Mutating a minibinder against an anti-sigma regulatory factor

Our target is an anti-sigma regulatory factor from Actinomycetota: MSATSLVGLDTETADVVELEVPASAAYIAVVRTAAAGLAARVDLTLDRIEDLRIAVDEACALLVAGTDDGAATTTTLRCVFVLEEPSLTVEVSGPRTDLPARSAFAWSVLSALVDSVESGEHDDGRTWLRLVVRRGSGQWG

Our starting binder has 63 residues: QFIFLRIGGQTYEIELEPESDPSIPEAEFLLSISIYDENGNLVKEYKEPMTIDKLADKLAALL

Predicted complex (target, then binder):
């Protein structure tokens, strides 16, 4: 046992982190804070981390705001974070919702904050938004 | 209601129970954390009082 204290211990080496919270405004802060922590681990600058926090907050708010009255108390936001230096990808998904038309101001805001923004629907009907941020040209924070 | 976090092959099941203390109505809840390995075996479990904004910091510390 040289550099690894326990065989099979897997705490901080994951390339993918999944987080699932209730689909309500009260839990958006959990998603936002998780995204910021992971962005720091890929050495984004503080300004870029703040931009990502705002973008994640907005993306989650869009999914929560679209939740219909028929939503069960078990409806969730599912978040998948993919860490691939120099990039962090954040995909949030929630119950089926009508996102603003692609020409709407919300997409312009998201596009100004992150390097890429996409949206769509999974085969199970859930709506997703995918945000990508990249560390600059070899600089670190 | 439950929060799930999957990282490094482990699954964290996090349950939030509202505290029914009338003197601290919406400020606290009881956080129950159960940690399972990739085979579904429970490896650790604990509970602690929590608020929603401290929950975010708690979960970030697990990352």
């Amino acid at each position: 046992m040289s550099a690894t204290s326990l065989v099979g211990l897997d705490t901080e080496t994951a390339d993918v982190v999944e987080l699932e919270v209730p689909a309500s405004a009260a839990y958006i802060a959990v998603v936002r804070t998780a995204a910021a922590g992971l962005a720091a681990r890929v050495d984004l600058t503080l300004d870029r981390i703040e931009d990502l926090r705002i973008a994640v907050d907005e993306a989650c708010a869009l999914l929560v705001a679209g939740t219909d009255d028929g939503a069960a108390t078990t409806t969730t936001l599912r978040c998948v974070f993919v860490l691939e230096e120099p990039s962090l990808t954040v995909e949030v998904s929630g119950p089926r919702t009508d996102l603003p038309a692609r020409s709407a101001f919300a997409w312009s805001v998201l596009s100004a904050l992150v390097d890429s923004v996409e949206s769509g629907e999974h085969d199970d009907g859930r709506t997703w938004l995918r945000l990508v941020v990249r560390r600059g040209s070899g600089q670190w924070g | 209601q439950f929060i799930f976090l999957r990282i490094g092959g482990q699954t964290y099941e996090i349950e939030l129970e509202p505290e029914s203390d009338p003197s601290i109505p919406e400020a606290e809840f009881l956080l129950s954390i159960s940690i399972y390995d990739e085979n579904g075996n429970l490896v650790k479990e604990y509970k602690e009082p929590m608020t929603i904004d401290k929950l975010a910091d708690k979960l970030a510390a697990l990352l």

Every structure and binding effect here is a computed prediction; nothing has been measured in a laboratory.

We begin with L5A and L55I. The binder's L5, on its first strand, rests against target L19, while L55, on its helix, meets target Y27 and V30. Predicted affinity for this mutant falls steeply, and no reliable binding arrangement emerges. Alanine may leave a hydrophobic gap, or branched isoleucine may suit the helix poorly. The starting design remains our parent sequence, the best so far.

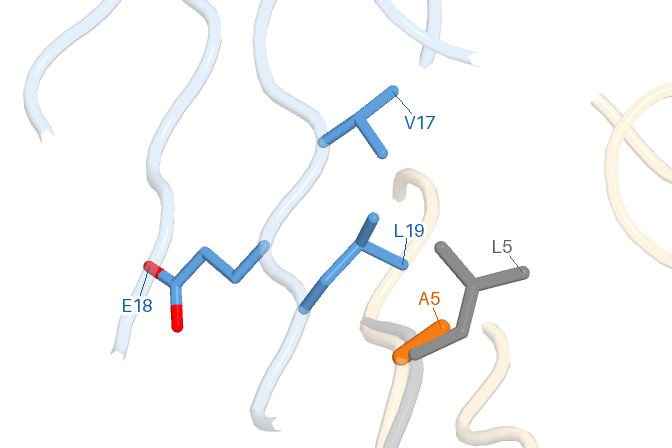
L5A beside target V17, E18 and L19, with the old side chain gray, the new one orange and target residues blue. In every panel, a dashed line is a polar contact in that particular model; the discussion ignores those that don't recur across predictions.

Next come Q1R and A60L. Q1, at the strand's tip, touches target P22, and helical A60 grazes target T33. This mutant's modelled binding underperforms the parent sequence. R1 reaches target P22 and Y27, and L60 meets target T33 and G37, but binder L16 loses target Y27 and binder A56 loses target V30. The larger side chains may disturb neighboring packing.

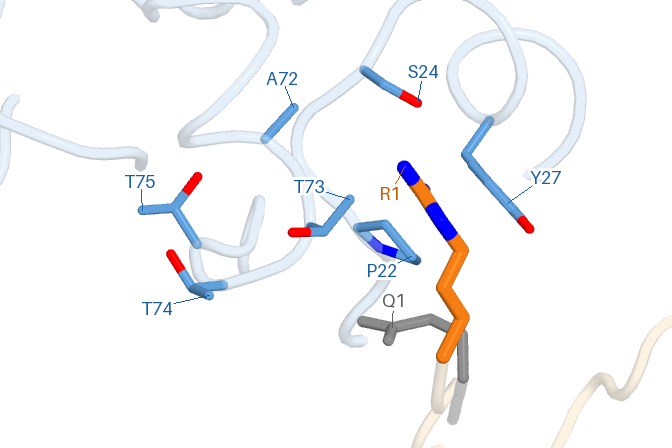
Q1R with target P22, S24 and Y27.

Now consider F4Y and G8R. F4 lies against target E20, their backbones hydrogen bonded, while G8, in a loop, brushes target A14. My guess, from the prediction, is that the pair strengthens binding. Y4 keeps the same contacts, and R8 sits near target R41, another positive charge, so the contacts don't explain the gain. Both mutations enter the parent sequence.

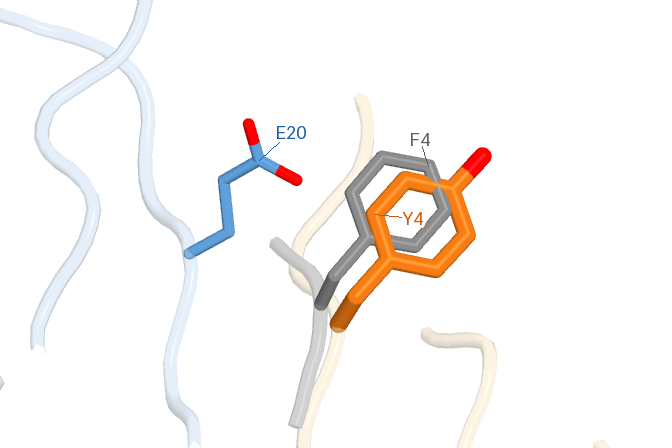
F4Y beside target E20.

Take I3T and L63M. The strand's I3 nestles against target V21 and Y27. Terminal L63 touches target A34 and L38, and its backbone hydrogen bonds to target R41. Put simply, these mutations are predicted to make the binder stick far less tightly. It has no trustworthy placement; perhaps polar threonine or flexible methionine fits its hydrophobic patch poorly.

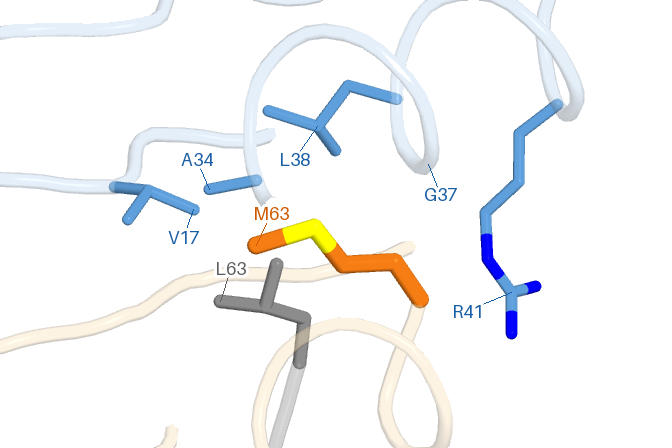
L63M among target V17, A34, L38 and R41.

Q1W and L63W change both ends of the binder. In this parent sequence, Q1 touches target P22 and hydrogen bonds to target Y27, while L63 meets target A34, L38 and R41. Against the parent sequence, the mutant likely loses heavily on predicted binding. W1 touches target V21 and P22; W63 spreads across target V17, A34, G37 and L38 without the R41 bond. The binder shifts, with its F2 replacing Y4 as backbone partner of target E20. The added bulk plausibly pushes the strand out of register.

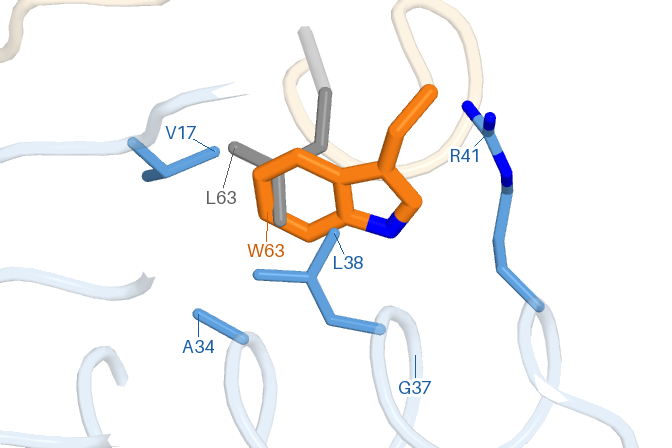
L63W among target V17, A34, G37, L38 and R41.

On the first strand we have Y4S and I7F. Y4 lies against target E20, and I7 against target V17. Following these mutations, the binder is expected to bind less tightly. S4 keeps the backbone bond but loses the packing, while F7 still touches target V17. Lost packing at one site or extra bulk at the other could matter, but we can't separate them.

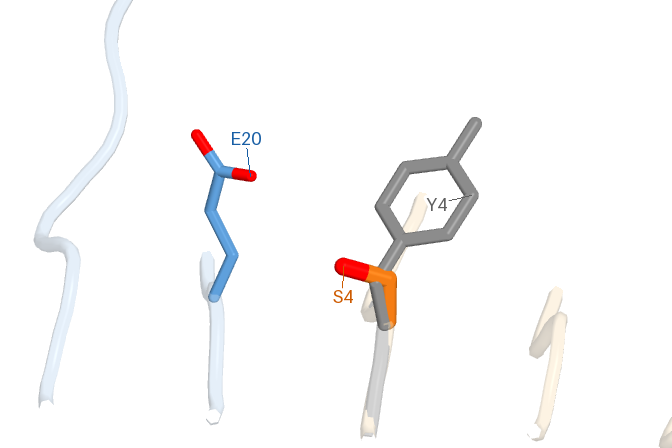
Y4S beside target E20.

What about Y4K and L55M? Y4 contacts target E20, and L55 contacts target Y27 and V30. Predicted affinity goes up. K4 retains only the backbone bond, and M55 only target Y27. Binder I3 takes over target V30 from the helix's L59, and binder A60 settles against target T33. Lysine may suit the acidic target strand, or methionine may permit useful repacking. We carry both forward, alongside R8.

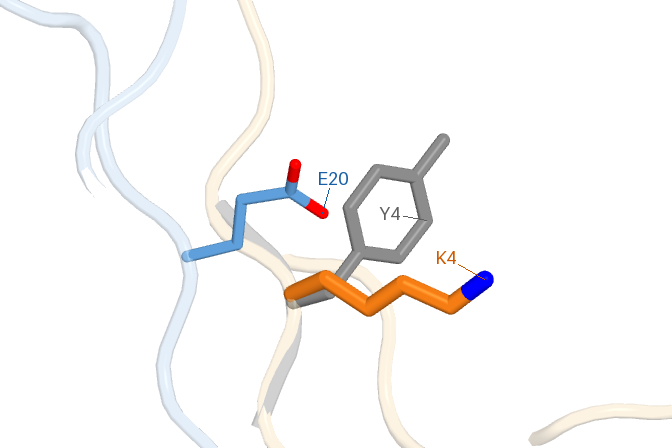
Y4K beside target E20.

Now we try K4V and R6H. The backbones of K4 and R6 pair with target E20 and E18, respectively, and R6 also forms a salt bridge to E18. This mutant's computed binding falls far below that of the parent sequence. No dependable complex appears. Removing positive charge opposite two glutamates is a plausible cause.

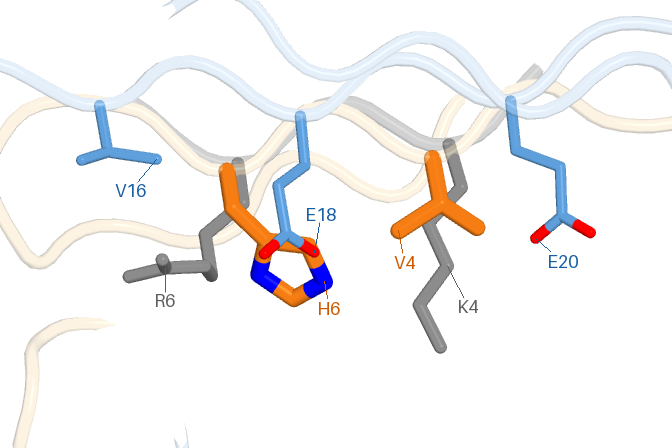
R6H and K4V with target V16, E18 and E20.

Next are Q1I and L16Y. Here Q1 touches target P22, and L16, on the binder's second strand, leans on target Y27. My reading of the prediction is that binding weakens greatly. The binder's position is uncertain, so I can only suggest that tyrosine crowds target Y27 or that the tip prefers a polar residue.

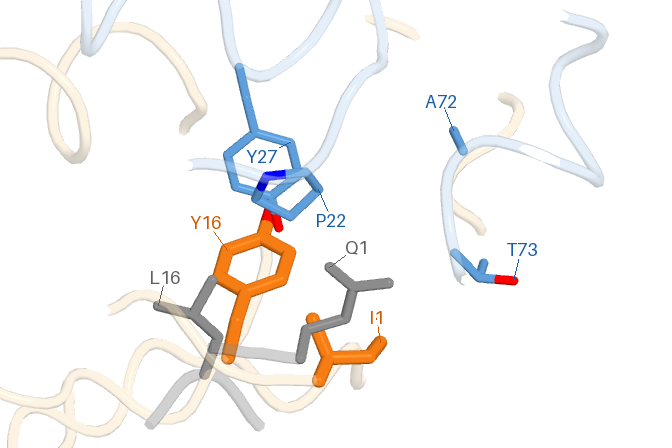
Q1I and L16Y, overlaid on the parent sequence's pose, near target P22 and Y27.

Consider I7T and L63I. I7 contacts target V17, while L63 meets target A34, L38 and R41. In short, the modelled binder sticks much less tightly. Those contacts survive, and I63 adds target V17, but binder I3 loses target V30 and binder I52 loses target A26. Added polarity or altered branching may unsettle the packing, though the contacts hardly explain so large a drop.

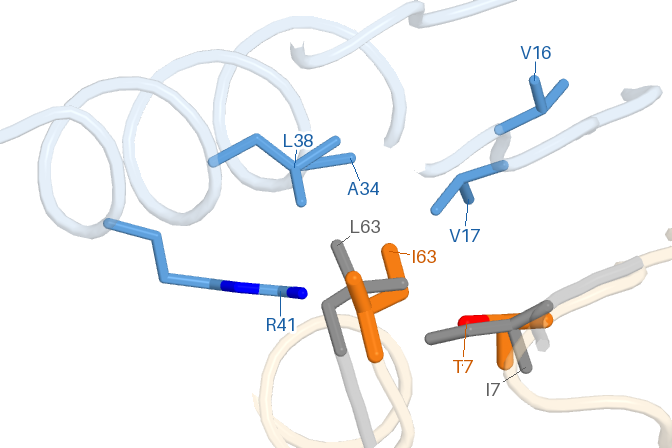
L63I and I7T among target V17, A34, L38 and R41.

We turn to F2L and K4R on the first strand. F2 only skims target E20 and P22, and K4 pairs with the backbone of E20. Compared with the parent sequence, this mutant likely loses on computed binding. L2 remains peripheral, and R4 gains a salt bridge to target E20. The contacts leave the loss unexplained; a new salt bridge guarantees nothing.

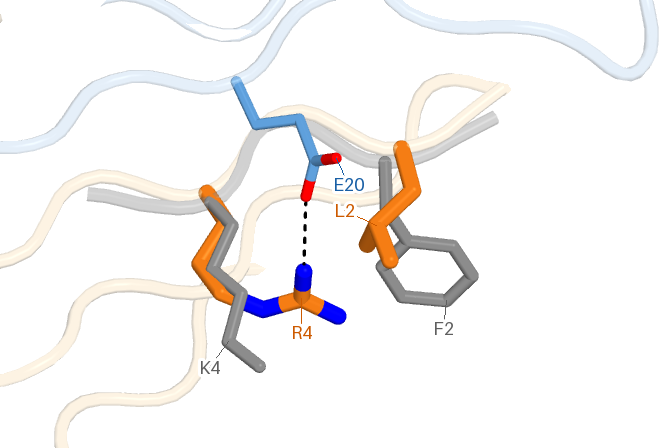
K4R and F2L beside target E20.

Then come F2V and L63W, replacing the light touch of F2 on target E20 and P22, and the packing of L63 against target A34 and L38. With these mutations, the binder is predicted to bind far less tightly. V2 stays marginal. W63 keeps leucine's contacts and reaches target T33, which binder A60 loses. Both W63 mutants fare badly, suggesting excess bulk, although neither isolates it.

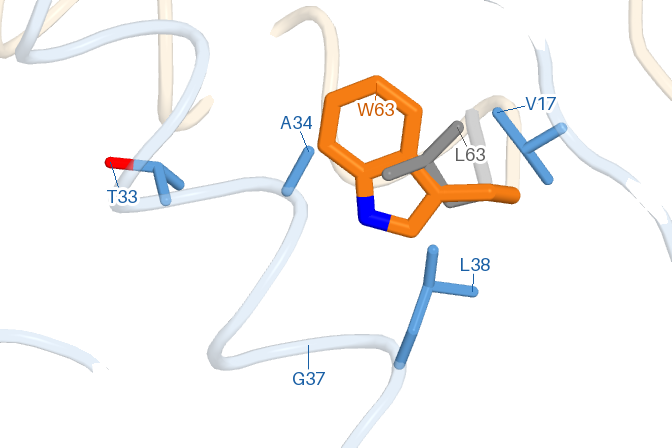
L63W among target V17, T33, A34 and L38.

Now take R6Q and L63T. R6 makes the salt bridge with target E18, and L63 covers target A34 and L38. Predicted affinity drops sharply, with no convincing placement of the binder. Glutamine removes a charge and threonine reduces hydrophobic surface, so either could be responsible.

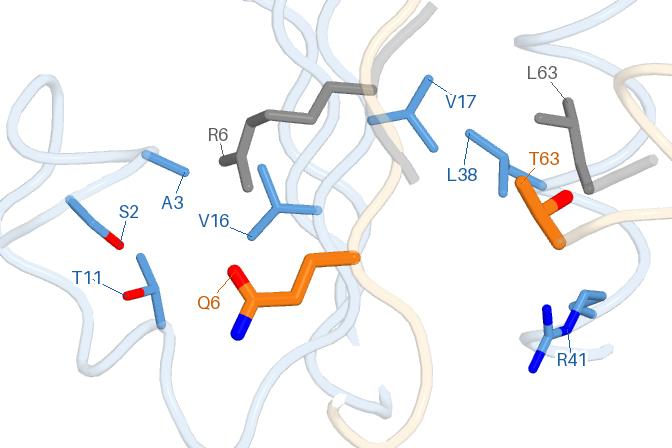
L63T and R6Q with target V16, V17, L38 and R41.

Our next mutant carries L16I and A56L. L16 touches target Y27, and helical A56 sits against target V30 and T33. Its modelled binding badly underperforms the parent sequence. I16 keeps its contact and L56 adds target A29. Despite gains elsewhere, binder I52 loses target A26 and Y27, and binder M55 also loses Y27. Leucine may wedge that part of the helix away.

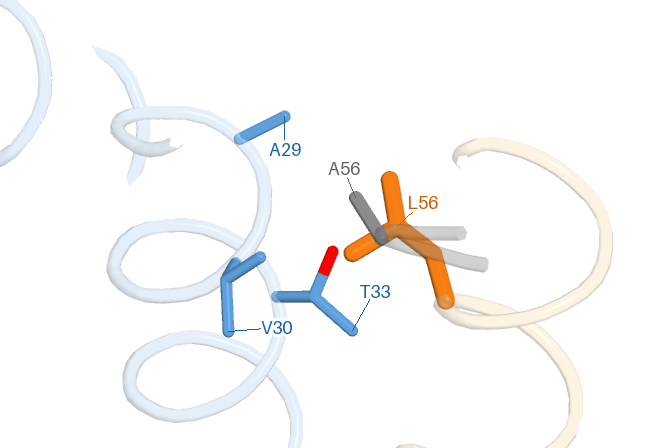
A56L against target A29, V30 and T33.

Let's look at I3V and I7Y. I3 touches target V21, Y27 and V30, and I7 touches target V17. My guess, following the calculation, is that binding strengthens. V3 gives up only target V30. Y7 keeps target V17 and hydrogen bonds to target D15 and R41, while binder R8 gains a salt bridge to D15. Binder L5 and L63 pick up target L19 and V17, respectively. Tyrosine seems suited to a hydrophobic patch with a polar rim, though valine may contribute too. Both join the parent sequence.

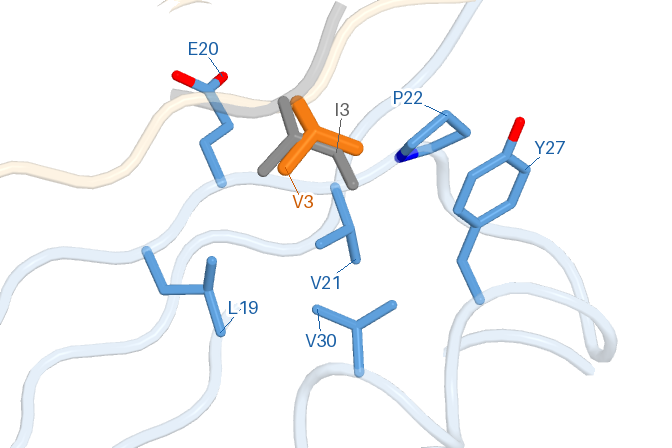
I3V among target L19, V21, Y27 and V30.

Next we have K4Y and L62V. K4 bonds to the backbone of target E20, while helical L62 has no lasting target contact. Against the parent sequence, this mutant likely ties on predicted binding. Y4 adds packing against target E20, binder A56 regains target T33, and V62 stays off the interface. The extra contacts apparently bring little net benefit, and the parent sequence stands.

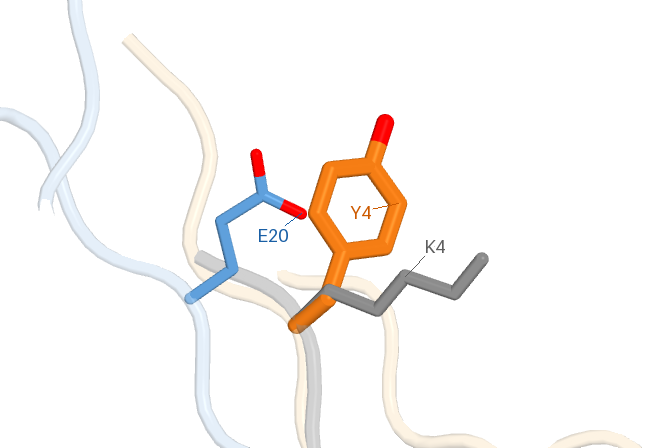
K4Y beside target E20.

Now K4Y comes with Q1S. K4 has its backbone bond to target E20, and Q1 both touches and hydrogen bonds to target Y27. After these mutations, the binder is expected to hold on less tightly. Y4 again lies against target E20, but S1 scarcely reaches target P22 and Y27, and binder I52 loses target A26. Since the previous K4Y mutant ties, I suspect serine's short reach, though it isn't tested alone.

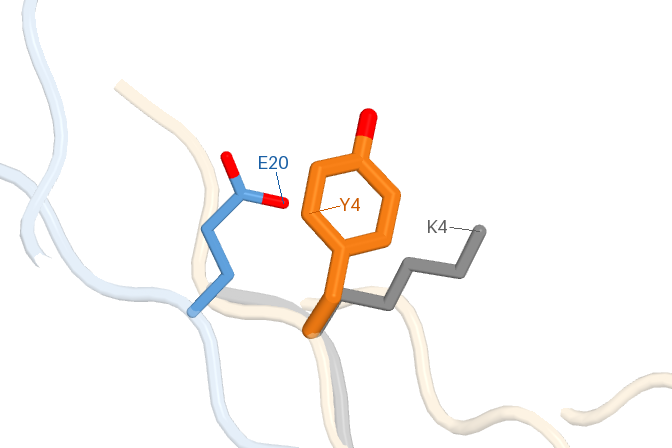
K4Y with target E20.

Consider K4L and L5Y. K4 pairs with target E20, and L5 rests on target L19. Put simply, the mutations make the binder stick far less tightly in the prediction. No credible complex forms. Tyrosine may be too large beside target L19, or losing lysine's charge may contribute.

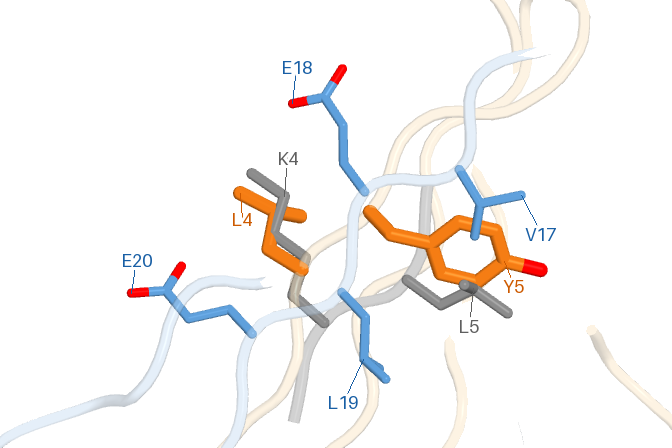
L5Y and K4L, overlaid on the parent sequence's pose, along target V17, E18, L19 and E20.

The best design overall therefore carries I3V, F4K, I7Y, G8R and L55M. Its predicted binding is far better than the starting design's, and its interface is modelled with confidence.

Here is its sequence: QFVKLRYRGQTYEIELEPESDPSIPEAEFLLSISIYDENGNLVKEYKEPMTIDKMADKLAALL

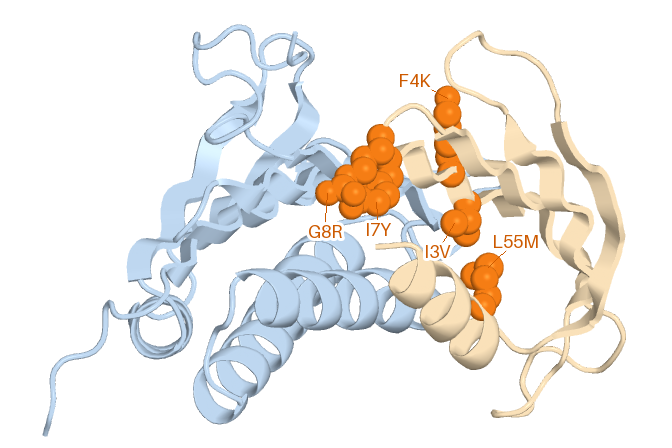
The final complex, with the target pale blue, the binder pale orange and side chains that differ from the start as orange spheres.

So what does this target want? Mutations come in pairs here, so single-position preferences are inferences. The predictions favor a binder strand whose positions 4 and 6 pair with the backbone of target E20 and E18. Position 4 accepts lysine or an aromatic ring, while arginine at 6 supplies a salt bridge. They favor modest hydrophobic side chains at 3 and 5, facing target V21 and L19, and tyrosine at 7 with arginine at 8, reaching target D15.

Around target Y27, they favor the binder's polar Q1 and hydrophobic L16, I52 and M55. Small alanines at 56 and 60 suit the target helix, and leucine at 63 fits target V17, A34 and L38. They argue against enlarging those alanines, resizing L5, replacing L63, removing the charge of R6, or adding bulk that buys one contact at the expense of its neighbors.